# Tuning a minibinder against a DALR anticodon-binding domain protein

Target, a DALR anticodon-binding domain-containing protein from Actinomadura: MRYAFARAAAVGRRARDFGMRGGRPVGLERPEEQALLALLGEMPGWARHGELSGFLVRLADGFHDVYERCPALPQGEEKPGAVHAARITLAEAARIALSNGLKMIGEIPRERL

Starting binder, 76 residues: MSKKEEEELEKLANESVHEGIDEVKEEVKKEKSEEEVEKMVEKIIKKLGLDSPKEKKQMKKILLGIGKTLFLLLNS

Predicted complex (target, then binder):
């Protein structure tokens, strides 16, 4: 969970260093992206019922899959595109969700480990 | 519309989405129930000017996930 939060925060920092920002959620068609969106939608229910710790493991795993398979930053000679901006938004959403979830279970979110 | 104008519109739309996330984080502090959070999120999505039902649905998942969870954290 803490590693996923730190990775999500790092995406935001690296995007800013590249002069890139989050954008409209367009082109998030990969299964990994859809799964992470679904997890974000599920989170309030798990938080409400007090079973958040197990869910945060699932959320962290979902973010790791996006991080590894759906890079938010251009790779190699790739040019920045709409999907990269959308993935930065998704990473920002995951960062906020992981931070809130860690706080709710009594943990301290750390952006650098 | 030229390619330059298309790029500027895309940048403005992207900045609006970033501002929408920040707005949800601030407005949640004022809400008294999850139902009020839902209504606030719907208003913000309308302001973002997203044209696609798919984009709206995905943004709704994002903003409701963030907003309701933060609401529950602040009221725990």
């Amino acid at each position: 969970m803490r590693y996923a939060f730190a990775r999500a925060a790092a995406v935001g920092r690296r995007a800013r260093d590249f002069g890139m920002r989050g954008g409209r959620p367009v082109g998030l068609e990969r299964p990994e992206e859809q799964a992470l969106l679904a997890l974000l939608g599920e989170m309030p229910g798990w938080a409400r019922h007090g079973e958040l710790s197990g869910f945060l493991v699932r959320l962290a795993d979902g973010f790791h899959d996006v991080y590894e398979r759906c890079p938010a930053l251009p790779q190699g000679e790739e040019k920045p595109g709409a999907v990269h901006a959308a993935r930065i938004t998704l990473a920002e959403a995951a960062r906020i969700a992981l931070s809130n979830g860690l706080k709710m279970i009594g943990e301290i979110p750390r952006e650098r480990l | 519309m030229s390619k330059k104008e298309e790029e500027e519109l895309e940048k403005l739309a992207n900045e609006s989405v970033h501002e929408g996330i920040d707005e949800v984080k601030e407005e949640v502090k004022k809400e008294k129930s999850e139902e009020e959070v839902e209504k606030m999120v719907e208003k913000i999505i309308k302001k973002l000017g997203l044209d696609s039902p798919k984009e709206k649905k995905q943004m709704k998942k994002i903003l409701l996930g963030i907003g309701k969870t933060l609401f529950l954290l602040l009221n725990s």

The site combines a target loop, running from Arg21 to Glu29, with a helical face that includes Leu37, Pro44, Arg48, Ile96, Asn100 and Met104. The binder's first helix lies beside the loop, and its third stretches from the loop across the helical face.

All structures and effects described here are computed, not measured. Each step makes replacements in the binder and is compared with the current lead, the best design up to that point.

## The helical face and the loop beside it

Is G65Y/L72F predicted to make this a weaker binder?

Yes, far weaker, with no reliable pose, so the starting design stays. Binder Gly65 only grazes target Leu40 and Pro44, while binder Leu72 rests on target Pro44, Ala47 and Arg48. A tyrosine may not fit where glycine sits, but either new ring could be responsible.

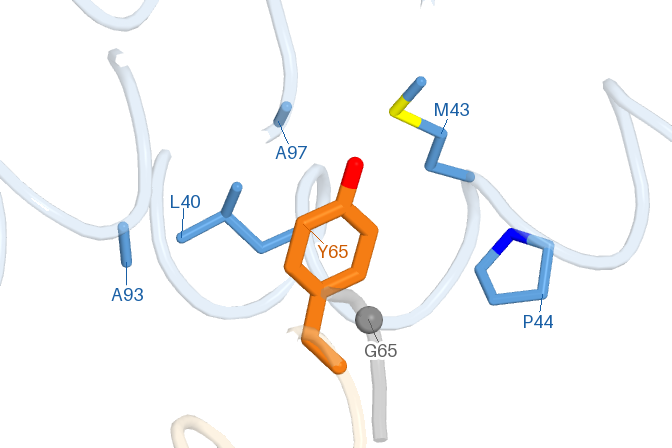
G65Y near target Leu40, Met43 and Pro44, with the old side chain gray, the new one orange and target residues blue. Dashes in these pictures mark polar contacts in a single prediction; the text counts only contacts that most of the models share.

If E15D/L73A were made, would you expect a stronger or weaker binder?

Neither; the prediction is comparable to before, and the pair is not kept. Binder Asp15 forms a salt bridge with target Arg21, which Glu15 only brushed. Binder Ala73 keeps Leu73's contact with target Met104 but loses Asn100 and Lys103. The gain and loss may cancel, or both may matter little.

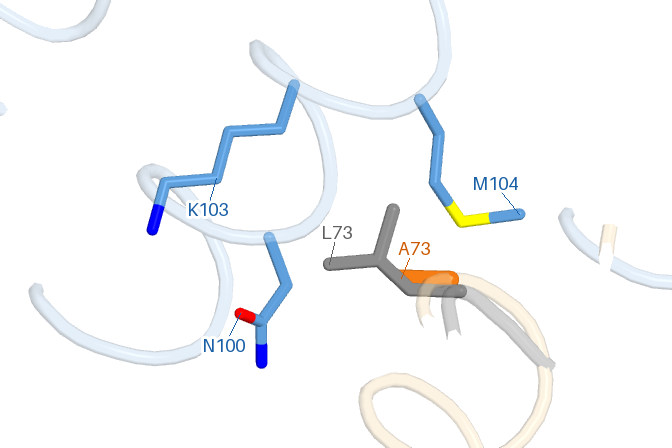
L73A beside target Asn100, Lys103 and Met104.

Does E15K/I21R weaken the modelled interaction?

Yes, greatly, and no dependable pose emerges. Binder Glu15 lies near target Arg21, and binder Ile21 lightly touches target Thr89, Glu92 and Ile96. Lysine could repel the arginine, while a long, charged side chain at 21 could crowd the helical face. Both are dropped.

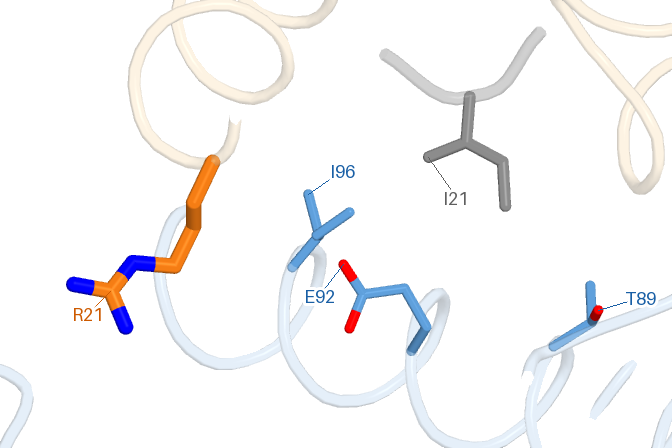
I21R, overlaid on the earlier pose, with target Thr89, Glu92 and Ile96.

Could E55G/L70P weaken the predicted interaction?

Yes, severely, leaving the pose uncertain and the lead unchanged. Binder Glu55 pairs with target Arg24 and lies against Pro25 and Val26; binder Leu70 touches target Asn100. Glycine removes the acidic side chain, and both glycine and proline tend to destabilize helices, so several causes are plausible.

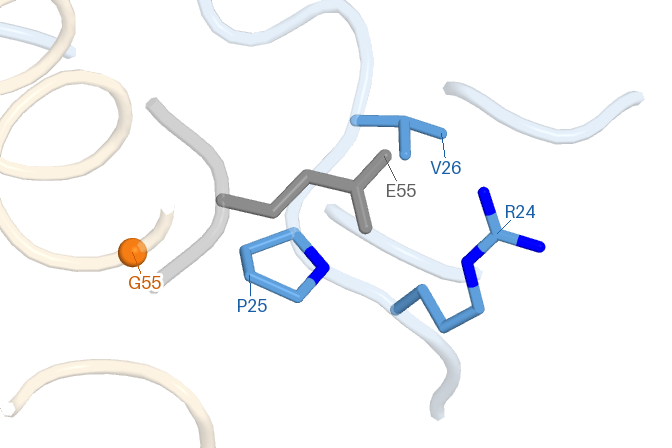
E55G, overlaid on the earlier pose, with target Arg24, Pro25 and Val26.

Would E55S/I66M make this a weaker binder in the model?

Yes, much weaker, again without a trustworthy pose, and it is set aside. Binder Ser55 cannot reproduce the salt bridge to target Arg24. Methionine also replaces the branched binder Ile66, which sits on target Ala93 and Ile96, so the lost charge is only one suspect.

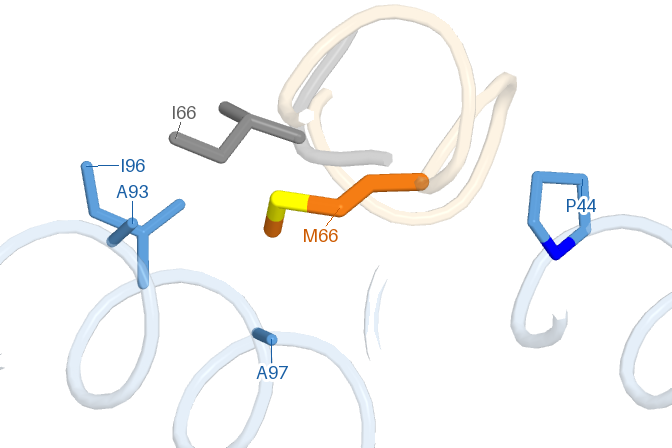
I66M near target Ala93, Ile96 and Ala97.

With K61I/L73N, would you call the predicted binding stronger or weaker?

Stronger, and this becomes the current lead. Binder Asn73 hydrogen-bonds to target Asn100, which leucine's side chain cannot do, and still touches Met104. Binder Ile61 only skims target Leu37 and Gly41, whereas Lys61 packed against Leu37.

Elsewhere, binder Gln58 gains hydrogen bonds to target Gln34 and the Pro25 backbone, while binder Ile62 leaves target Ala93. Better polar pairing may explain the gain, but neither replacement can be credited alone.

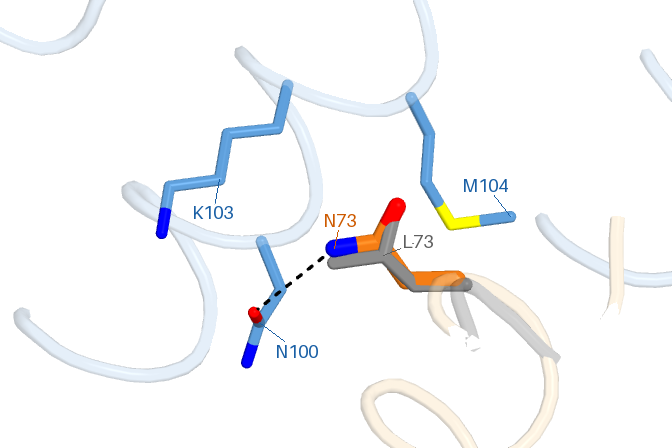
L73N beside target Asn100, Lys103 and Met104.

Does L50M/L70Y weaken the computed interaction?

Yes, by a wide margin, so both leucines stay. Binder Met50 still lies against target Arg24, and binder Tyr70 against target Asn100. These unchanged partners do not explain the drop.

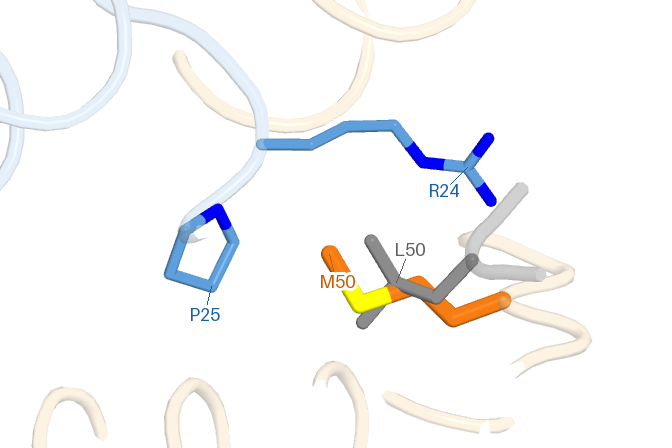
L50M beside target Arg24 and Pro25.

Could A13I/T69R weaken the predicted hold on the target?

Yes, drastically, and the model finds no convincing pose. Binder Ala13 nestles against target Arg24, and binder Thr69 against target Met43. Both replacements add bulk where small side chains already make contact, so crowding is a reasonable guess. Neither is kept.

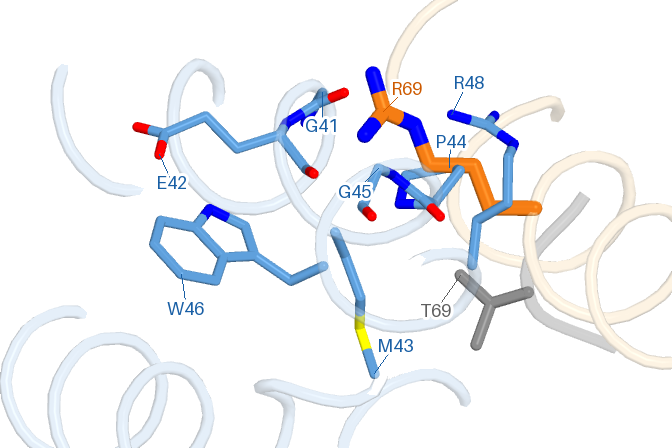
T69R, overlaid on the earlier pose, near target Met43, Pro44 and Arg48.

## Around target Arg48 and Asn100

Is L72F on its own predicted to give a weaker binder?

Not weaker, just about equivalent, and the current lead keeps leucine. Binder Phe72 retains target Ala47 and Arg48 but loses Pro44, while binder Ile61 picks up target Leu40. The ring seems tolerated in this design, which casts more suspicion on G65Y in the first step.

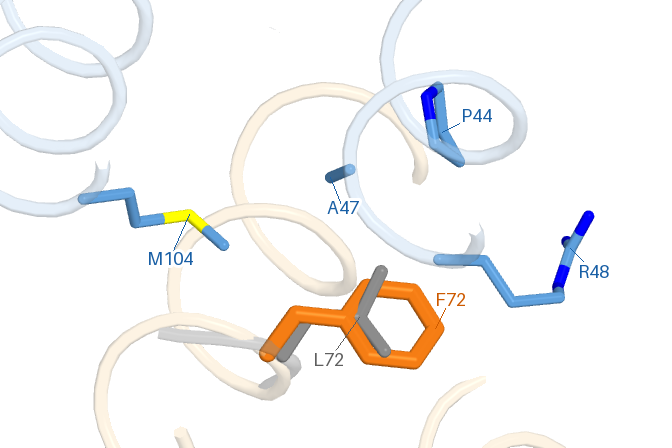
L72F with target Pro44, Ala47, Arg48 and Met104.

If L70Q were made, would you expect stronger or weaker binding?

Stronger, by prediction, and binder Gln70 joins the current lead. Like leucine, it packs against target Asn100, and no new hydrogen bond appears. The contacts therefore leave the gain unexplained, though an amide may suit this polar neighbour better than a hydrocarbon does.

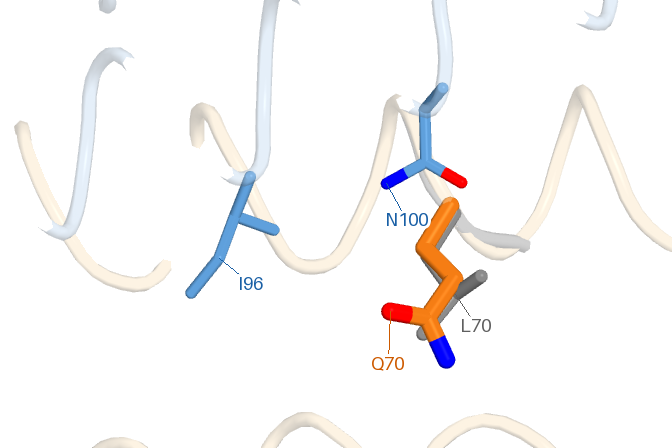
L70Q beside target Ile96 and Asn100.

With binder Gln70 in place, does L72F weaken the modelled interaction?

Yes, sharply, and it is rejected. Binder Phe72 again trades away target Pro44 while keeping Ala47 and Arg48, but now also reaches Met104, and binder Thr69 meets target Asn100. The added contacts do not account for the decline. A replacement's predicted effect can evidently depend on a nearby residue.

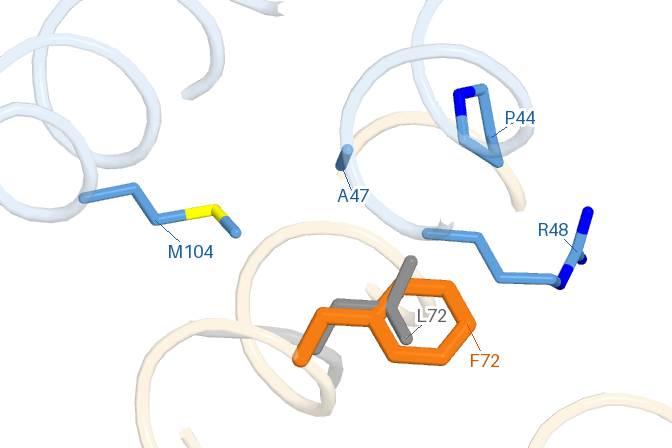
L72F in the Gln70 design, with target Pro44, Ala47, Arg48 and Met104.

## The loop from target Arg21 to Glu29

Could Q58K weaken the predicted interaction?

Yes, heavily, so glutamine stays. Binder Lys58 keeps packing on target Pro25 and Leu37, adds Leu28 and forms a salt bridge with Glu29, but gives up the hydrogen bonds to Gln34 and the Pro25 backbone. Binder Lys54 loses its own bridge to Glu29, so that pairing merely changes hands.

Farther away, binder Gln70 loses its packing and Asn73 its hydrogen bond with target Asn100. Binder His18 and Ile62 gain contacts with target Gly22 and Ala93 respectively, but these apparently do not compensate.

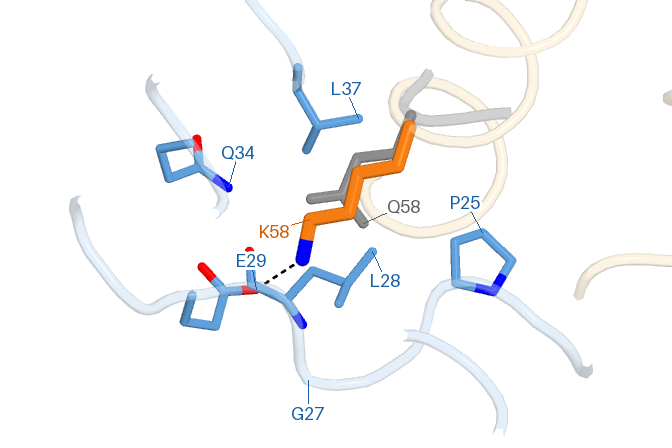
Q58K among target Pro25, Leu28, Glu29, Gln34 and Leu37.

Would E55K/Q70D make this a weaker binder in the model?

Yes, far weaker, with no credible pose, and both are discarded. Binder Lys55 puts a positive charge where glutamate paired with target Arg24, inviting repulsion. Binder Asp70 substitutes a shorter, charged group for the glutamine against target Asn100. Either could contribute.

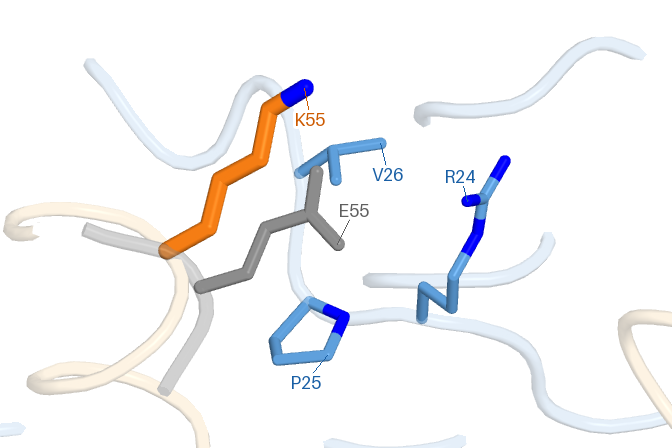
E55K with target Arg24, Pro25 and Val26.

Would you expect L50K to give a stronger or weaker binder?

Weaker, the model predicts, so leucine remains. Binder Leu50, in a loop, packs against target Arg24, whereas Lys50 makes no lasting target contact. Binder Glu10 also loses its salt bridge to Arg24. This arginine appears to prefer a nonpolar neighbour here to another positive charge.

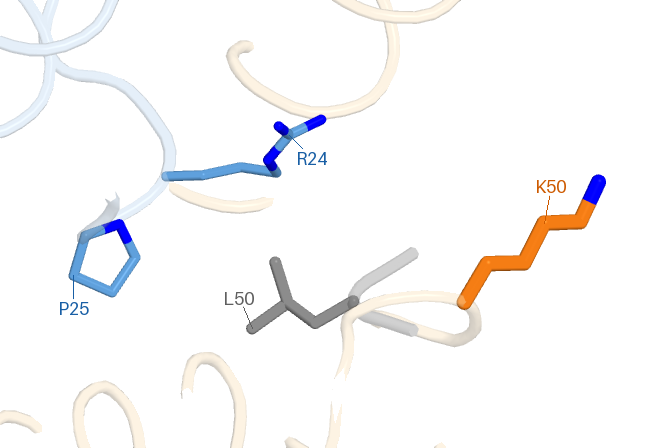
L50K beside target Arg24 and Pro25.

Does H18Q/I66V weaken the computed interaction?

Yes, it does, and the pair is left behind. Binder His18 packs against and hydrogen-bonds to target Arg21; Gln18 simply rests on target Gly22. Binder Val66 keeps target Ala93 and Ile96 with a smaller side chain, and binder Ile21 gains target Glu92. The lost hydrogen bond or looser packing could be responsible.

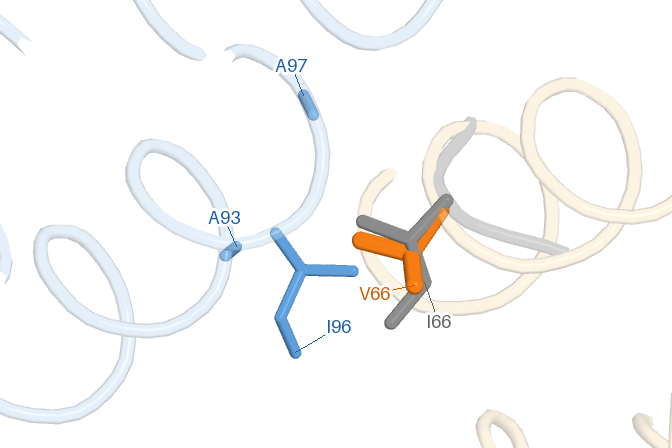
I66V against target Ala93, Ile96 and Ala97.

Could H18N/G49T weaken the interaction in the model?

Unlikely; it is predicted to strengthen it, and becomes the current lead. Binder Asn18 leaves target Arg21 to pack on Gly22 and hydrogen-bond to its backbone, a bond the longer Gln18 did not make. Binder Thr49 brushes target Arg24, where glycine had no stable contact. The credit cannot be divided, but contact between position 18 and Arg21 looks dispensable.

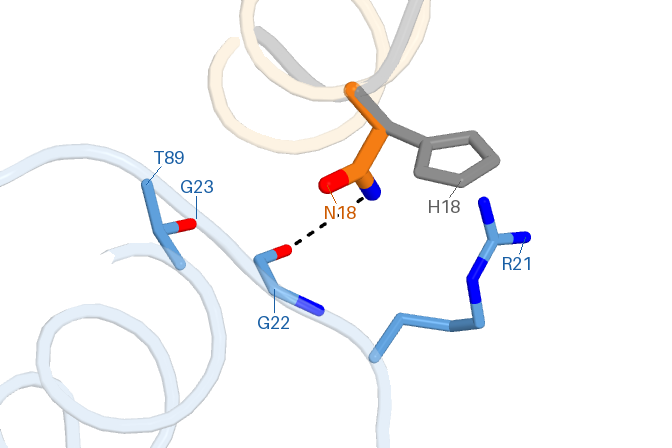
H18N with target Arg21, Gly22 and Gly23.

## Target Gly22 and the helical face

Is N18W/Q70S predicted to make this a weaker binder?

Yes, much weaker, and neither is adopted. Binder Trp18 keeps the contacts with target Gly22 and adds Arg21 and Glu92, while binder Glu55, Ile61 and Ile62 also gain packing. Binder Ser70 hydrogen-bonds to target Asn100, but binder Asn73 loses its bond there. That exchange or the bulky ring may be costly; extra contacts alone do not ensure a better prediction.

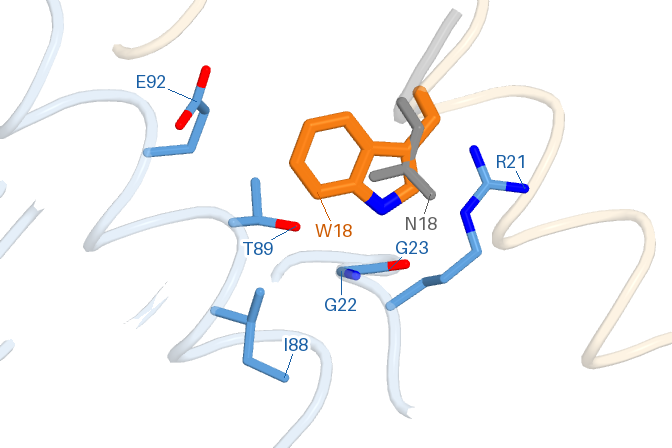
N18W among target Arg21, Gly22, Thr89 and Glu92.

If L72F were made alongside binder Asn18 and Thr49, would you expect stronger or weaker binding?

Far weaker in the prediction, so leucine is retained. Binder Phe72 abandons target Pro44, Ala47 and Arg48 for Met43, Leu52, Asn100 and Met104. Binder Gln70 and Asn73 both lose target Asn100, which binder Thr69 now hydrogen-bonds. Binder Lys25 gains a salt bridge to target Glu92, and binder Ile61 reaches target Leu40. The ring seems to shift the binder into a less favorable seating.

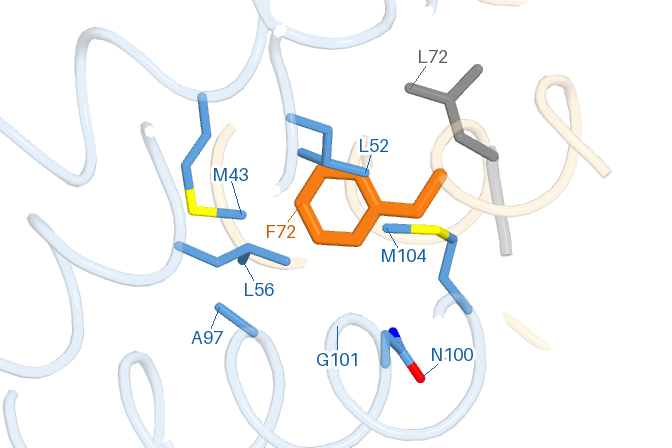
L72F, with the earlier binder overlaid on the new pose, near target Met43, Leu52, Asn100 and Met104.

## What the target asks of a binder

The best design carries H18N/G49T/K61I/L70Q/L73N. It has a confidently modelled interface and is predicted to bind far better than the starting design.

Its sequence: MSKKEEEELEKLANESVNEGIDEVKEEVKKEKSEEEVEKMVEKIIKKLTLDSPKEKKQMKIILLGIGKTQFLNLNS

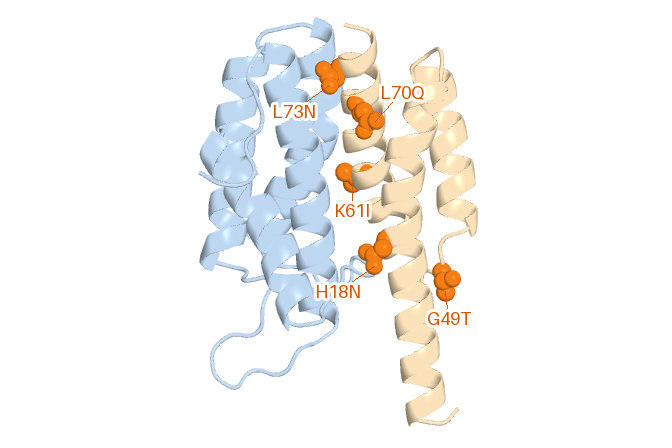
The final complex, with the target pale blue, the binder pale orange and side chains that differ from the start as orange spheres.

At the target loop, the predictions favor surrounding Arg24 with acids (binder Glu10, Asp51 and Glu55) and nonpolar side chains (binder Ala13, Val17 and Leu50). Neutral amides suit the loop's backbone, with binder Asn14, Asn18 and Gln58 bonding to target Arg24, Gly22 and Pro25 respectively. Binder Lys54 supplies the partner for target Glu29.

On the helical face, the favored design keeps aliphatic side chains: binder Ile62 on target Leu37, Ile66 on target Ala93 and Ile96, and Leu72 on target Pro44, Ala47 and Arg48. Around target Asn100 it uses amides, binder Gln70 and Asn73. Of the retained replacements, only L70Q shows its predicted benefit in isolation.

The predictions argue against lysine at binder positions 50 and 58, and against phenylalanine at 72 once Gln70 is present. More tentatively, because these changes come only in pairs, they discourage removing binder Glu55 or adding bulk at binder positions 13, 65 and 69. A new salt bridge or hydrogen bond deserves caution when it merely displaces an existing one.